Q: What is the target?

A: A NIPSNAP family protein from Pseudonocardia, or possibly one domain of it.

Q: Here is its sequence: MLFELREYTVVPGRLPALIARFNDHTLGLFDKHGFDVAFMSHTEFGENSLGEVVYAVRRESYQQMQDGWSKFLADPEWQRVKADSERDGPLNGAVRRRLLNTAPFDAGREA

And here is the starting binder, a nanobody: QVQLVESGGGLVQAGGSLRLSCAASGFAFMISSSAWFRRAPGKEREFVAAITIMQGSIYYADSVKGRFTISRDHAKNTVSLQMNSLRPEDTAVYYCAASLQESLEPYLERNYDYWGQGTRVTVSA

Co-folded model of the target and the binder:
Amino acid sequence: MLFELREYTVVPGRLPALIARFNDHTLGLFDKHGFDVAFMSHTEFGENSLGEVVYAVRRESYQQMQDGWSKFLADPEWQRVKADSERDGPLNGAVRRRLLNTAPFDAGREA
Amino acid sequence: QVQLVESGGGLVQAGGSLRLSCAASGFAFMISSSAWFRRAPGKEREFVAAITIMQGSIYYADSVKGRFTISRDHAKNTVSLQMNSLRPEDTAVYYCAASLQESLEPYLERNYDYWGQGTRVTVSA
Repeated sequence: MLFELREYTVVPGRLPALIARFNDHTLGLFDKHGFDVAFMSHTEFGENSLGEVVYAVRRESYQQMQDGWSKFLADPEWQRVKADSERDGPLNGAVRRRLLNTAPFDAGREA
Repeated sequence: QVQLVESGGGLVQAGGSLRLSCAASGFAFMISSSAWFRRAPGKEREFVAAITIMQGSIYYADSVKGRFTISRDHAKNTVSLQMNSLRPEDTAVYYCAASLQESLEPYLERNYDYWGQGTRVTVSA
């Protein structure tokens, strides 16, 4: 199974605004575009706990992931939401991206 | 592995225009940011422009702002640099660069994992 893991480094002081954008807009837009969000989280303790959002999306294929992002990023509603929420600067900085594959561990394990 | 191949370099007169392209292959779908750097003879390589896919942010060096335009065709995995109002000081080898990550400091070479071989641009007076 493919999982796209994303780790957002939050601009200092902007974590509540980033969380609000996810809750009020981004998660609904993910649903609109068929994103299968496995979990949505904030790093509560540990490294980067002062400002990090971490989430994973289940992906059917490399092509499905690429097509999904292309449609999401082209959505005028997303473009408006991003522009409005970032009028005073970005909410997040770096975004780390990993594509994870569980297949090497599927033998003898329950899904 | 990501492979990058630049094209579109050549000789052009001052005031002219040229369009560079960077084709990405291999795991190109994992690219999250792309950039152009250039190296003039006898100088260090310098930042020209960058584009981030997820943030949708575009960055330019001051020396090219207003004259150069970076763009990306996600379906074709290509990044282009439209260079207008070219000057002799734009003469350089231009390199395409890519990263699997997005950074707040897109002008730093160390943030890019993959590099093309470069394409030569010569601007005559």

Where is the site?

A: It centres on the target strand from Gly93 to Leu99, together with strand residues Arg6 and Thr9, loop residues Pro90 and Asn92, and helical residues including Tyr62, Trp69 and Lys82. Numbering is sequential along each chain, with no antibody scheme. All structures and binding effects here are computed rather than measured.

Q: Does Leu100Phe, in the binder's CDR3, favour or disfavour binding?

A: It favours binding in the prediction. Leucine only grazes the target's Arg97, while phenylalanine rests against Arg97 and Leu99, probably because its broader ring covers more of their nonpolar surface. This mutant becomes the reference, the design on which substitutions are made and judged.

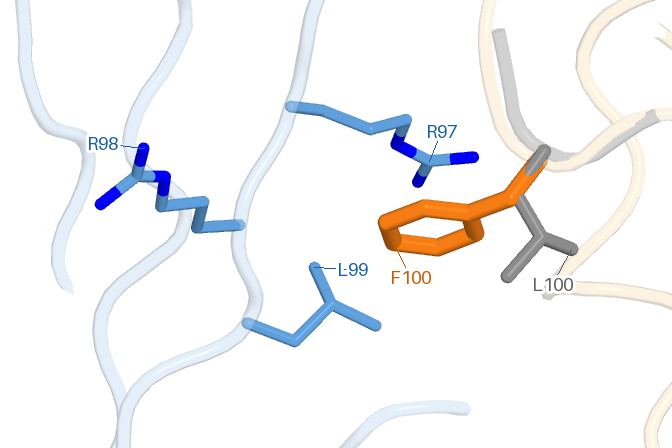
Leu100Phe, with the old side chain grey, the new one orange, and target residues Arg97, Arg98 and Leu99 blue. Only one of the repeated predictions is pictured each time, with dashes for its possible hydrogen bonds; the text counts only contacts that most of the models share.

Q: True or false: Phe29Glu with Ser32Thr, in CDR1, would boost affinity.

A: False; predicted affinity drops sharply. In the reference, Phe29 nestles among the target's Tyr62, Met65, Gln66 and Leu99, and Ser32 hydrogen-bonds to target Arg97. The mutant cannot be placed reliably. A charge in that largely nonpolar patch is a plausible cause, but the substitutions are not separated.

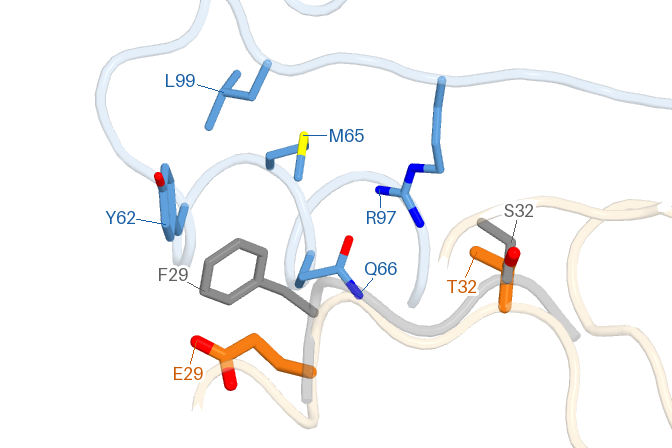
Phe29Glu and Ser32Thr, with target Tyr62, Met65, Gln66, Arg97 and Leu99.

Q: Should Ser32Glu be considered a gain-of-binding variant?

A: No, it is predicted to lose binding heavily. Glutamate might seem a natural partner for the target's Arg97, yet no dependable binding arrangement emerges. Perhaps the space that suits a small serine cannot hold it.

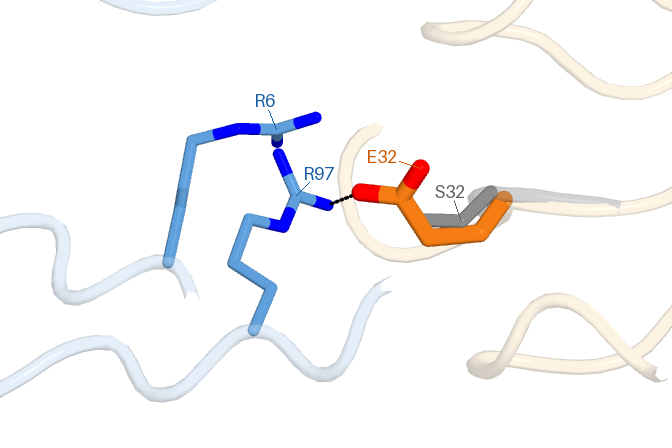
Ser32Glu, with target Arg6 and Arg97.

Q: Does Gln55Gly, in CDR2, hurt or help?

A: It hurts predicted binding. Glycine keeps the backbone hydrogen bond to target Lys82 but loses glutamine's hydrogen bonds and packing with target Asn92, suggesting that the side chain matters. The binder's Phe100 also loses its contacts.

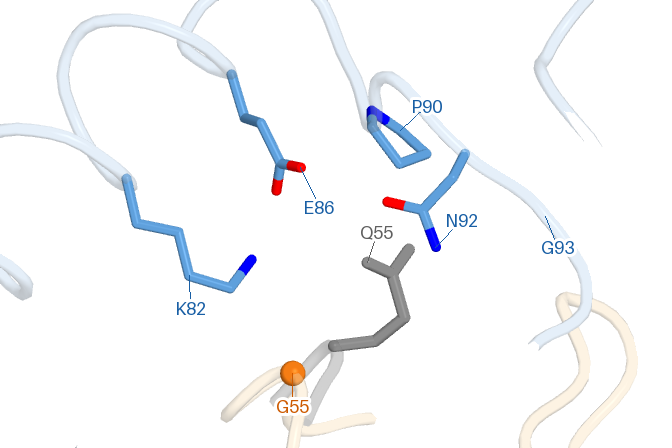
Gln55Gly, with target Lys82, Glu86 and Asn92.

Q: How does Phe29Ser alter recognition of the target?

A: Modelled recognition worsens. Serine hydrogen-bonds to target Gln66 but gives up the ring's packing. The binder's Phe27 and Met30 pick up target Tyr62 and Met65 respectively, apparently too little compensation, while its Ser32 and Phe100 let go of target Arg97.

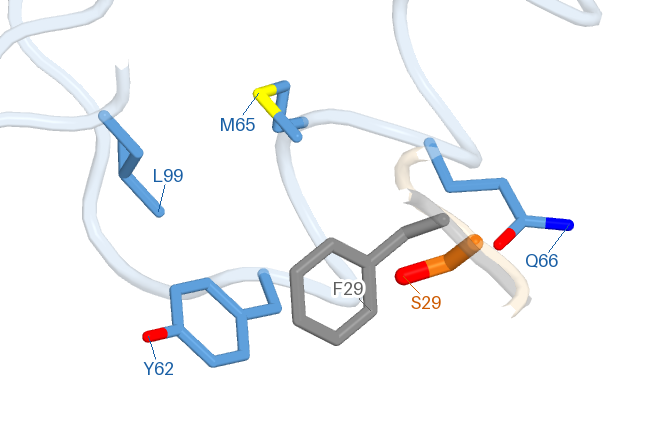
Phe29Ser, with target Tyr62, Met65, Gln66 and Leu99.

Q: Do Met54Phe and Ser57Leu together, in CDR2, favour or disfavour binding?

A: They strongly favour predicted binding, and both enter the reference. Phe54 keeps methionine's contacts with the target's Arg6, Trp69 and Leu73 and adds Arg97; an aromatic ring generally suits tryptophan and arginine neighbours. Leu57 reaches target Pro90, where serine had no lasting contact. This mutant alone cannot divide the credit.

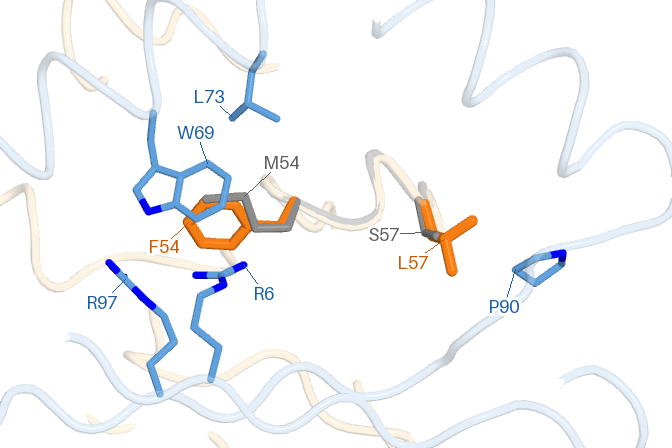
Met54Phe and Ser57Leu, with target Arg6, Trp69, Leu73, Pro90 and Arg97.

Q: True or false: Ala28Leu in CDR1, with Gln55Glu, would raise affinity.

A: True, predicted affinity goes up, and both are carried forward. Glu55 adds a salt bridge to target Lys82 and a hydrogen bond to target Asn92, despite the like charge of the target's Glu86 nearby. Leu28 just brushes target Gln66, where alanine had no steady partner. The contacts point to Glu55, though its effect is not isolated.

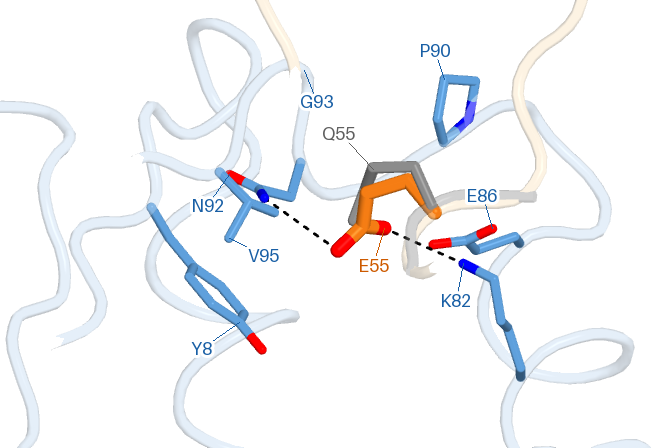
Gln55Glu, with target Lys82, Glu86, Asn92 and Val95.

Q: Is the reversal Phe54Met a gain-of-binding variant?

A: No, the computed loss is large. Methionine still meets the target's Trp69 and Leu73 but misses Arg6 and Arg97, and the binder's Glu102 loses its backbone bond to target Val95. Since Leu57 stays, this shows that Phe54 matters in its own right.

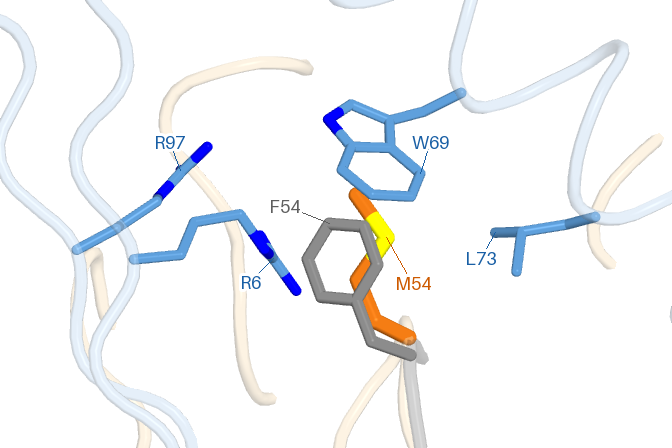
Phe54Met, with target Arg6, Trp69, Leu73 and Arg97.

Q: Say whether Phe29Ile with Ser32Gly hurts or helps.

A: The pair hurts predicted binding badly. Of the ring's target partners, isoleucine retains only Gln66, and glycine lacks the hydroxyl that bonds to target Arg97. Being hydrophobic may not be enough at position 29, although either substitution could drive the loss.

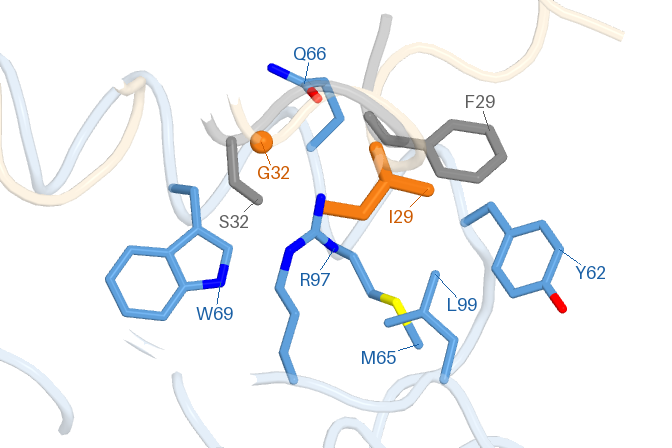
Phe29Ile and Ser32Gly, with target Tyr62, Met65, Gln66, Arg97 and Leu99.

Q: How does Glu102Leu, in CDR3, alter recognition?

A: Modelled recognition becomes far worse. Glu102 lies against target Val95 and bonds to it backbone to backbone, whereas leucine merely skims target Ala94. The binder's Glu55 also loses its salt bridge. Leucine has the same backbone groups, so the effect may come through the loop's positioning.

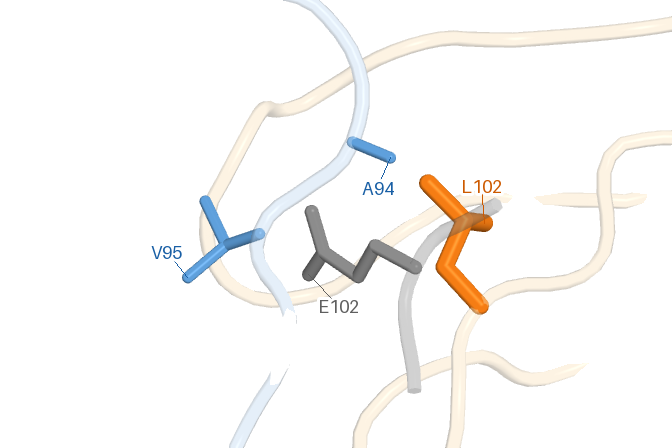
Glu102Leu, with target Ala94 and Val95.

Q: Does the neighbouring Gln101Ile favour or disfavour binding?

A: It strongly disfavours predicted binding. Glutamine lies along the target's Arg96 and Arg97 and hydrogen-bonds to the Arg97 backbone. Isoleucine, with no polar side-chain group, keeps only Arg96. New contacts from the binder's Leu104 to target Pro90 and Gly93 apparently cannot compensate.

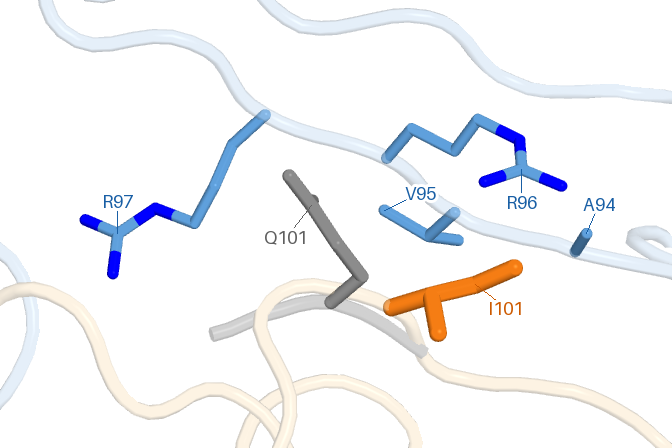
Gln101Ile, with target Val95, Arg96 and Arg97.

Q: True or false: Ile53Phe, in CDR2, would boost affinity.

A: False; predicted affinity stays about level, and the reference keeps isoleucine. Either residue makes only glancing contact with target Leu73, so the ring seems to have little to engage.

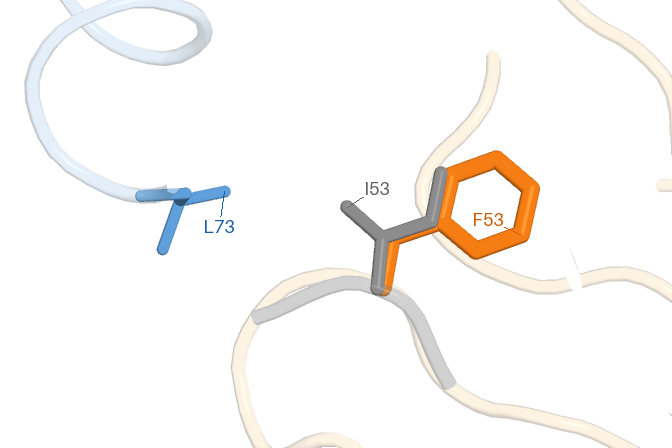
Ile53Phe, with target Leu73.

Q: Should Ser103Gly, in CDR3, count as a gain-of-binding variant?

A: No, it is expected to lose binding. Serine only grazes target Gly93 and Ala94, and glycine still grazes Ala94, so local contacts explain little. The binder's Glu55 and Leu57 lose some packing, possibly an indirect effect of a more flexible loop.

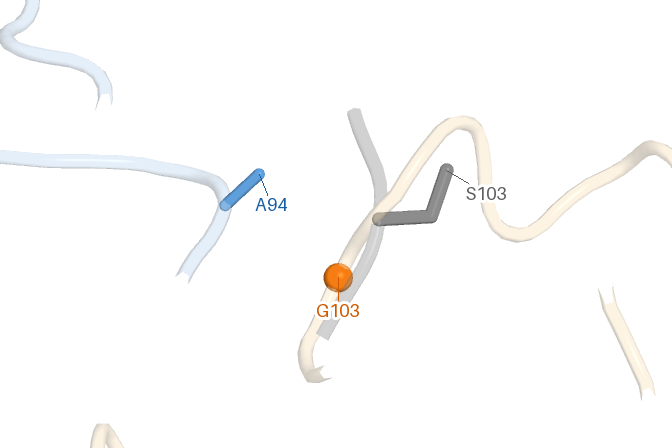
Ser103Gly, with target Ala94.

Q: Does Ser32Asp, with Leu104Asn in CDR3, hurt or help?

A: The pair greatly hurts predicted binding. Asp32 trades serine's hydrogen bond for a salt bridge with target Arg97. Asn104 bonds to the backbone of target Ala94 but forfeits leucine's packing against target Thr9, Gly93 and Ala94, and the binder's Glu102 loses its backbone bond. New polar contacts thus need not mean improvement, though neither substitution can be blamed alone.

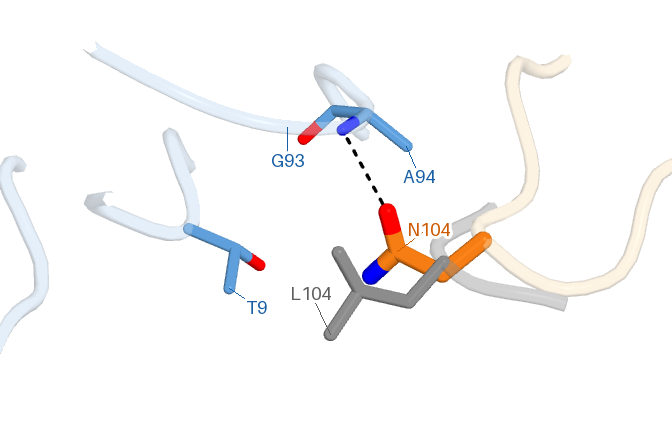
Leu104Asn, with target Thr9, Gly93 and Ala94.

Q: How do Gln101Ile and Ser103Asn together alter recognition?

A: Predicted recognition worsens sharply. Neither new residue keeps a steady contact, so glutamine's hold on target Arg96 and Arg97 disappears, along with serine's light touch. Gln101Ile is already very costly alone, leaving the role of Asn103 unclear.

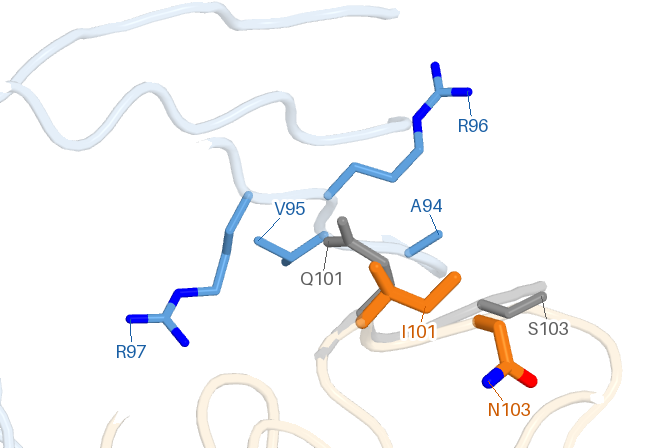
Gln101Ile and Ser103Asn, with target Ala94, Val95, Arg96 and Arg97.

Q: Does Leu28Lys with Glu55Met favour or disfavour binding?

A: It disfavours binding in the prediction. Met55 lies along target Asn92 through Val95 but cannot form the salt bridge with Lys82. Lys28 meets target Tyr62, where leucine brushed Gln66. The binder also shifts, and its Phe29 leaves target Tyr62 and Gln66 for Arg97 and Arg98. Either the lost bridge or the shift could contribute.

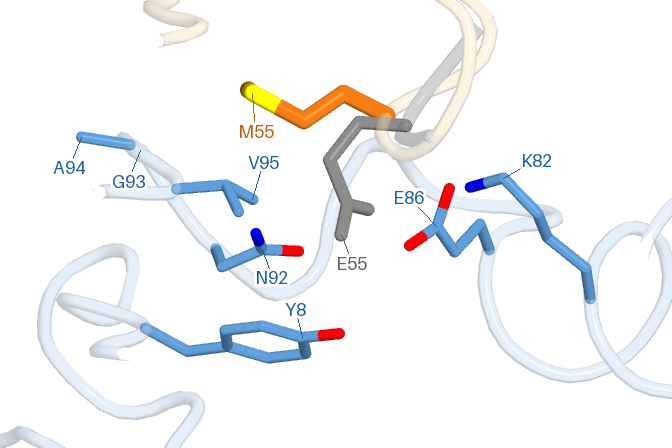
Glu55Met, with target Lys82, Glu86, Asn92, Gly93, Ala94 and Val95.

Q: Which design ranks best overall?

A: The one carrying Ala28Leu, Met54Phe, Gln55Glu, Ser57Leu and Leu100Phe. It is predicted to bind far better than the start, with a confidently modelled interface.

Its sequence is: QVQLVESGGGLVQAGGSLRLSCAASGFLFMISSSAWFRRAPGKEREFVAAITIFEGLIYYADSVKGRFTISRDHAKNTVSLQMNSLRPEDTAVYYCAASFQESLEPYLERNYDYWGQGTRVTVSA

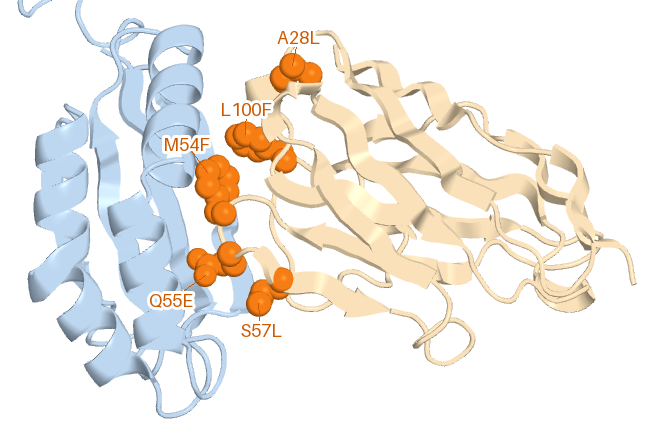
The whole final complex, with the target pale blue, the binder pale orange and side chains that differ from the start as orange spheres.

Q: What does this target want from a binder?

A: The predictions favour aromatic rings at three binder positions: Phe29 against target Tyr62, Met65, Gln66 and Leu99; Phe54 among target Arg6, Trp69, Leu73 and Arg97; and Phe100 over target Arg97 and Leu99. They also favour hydrogen bonds to the target strand, from a small Ser32 and from Gln101 to Arg97, and from the Glu102 backbone to Val95. With less certainty, since the evidence comes from paired substitutions, they favour glutamate at 55 beside target Lys82 and leucines at 57 and 104 around target Gly93.

They argue against replacing the rings at 29 and 54, putting an acid at 32, using glycine at 55 or 103, or swapping Gln101 or Glu102 for a branched hydrophobic residue.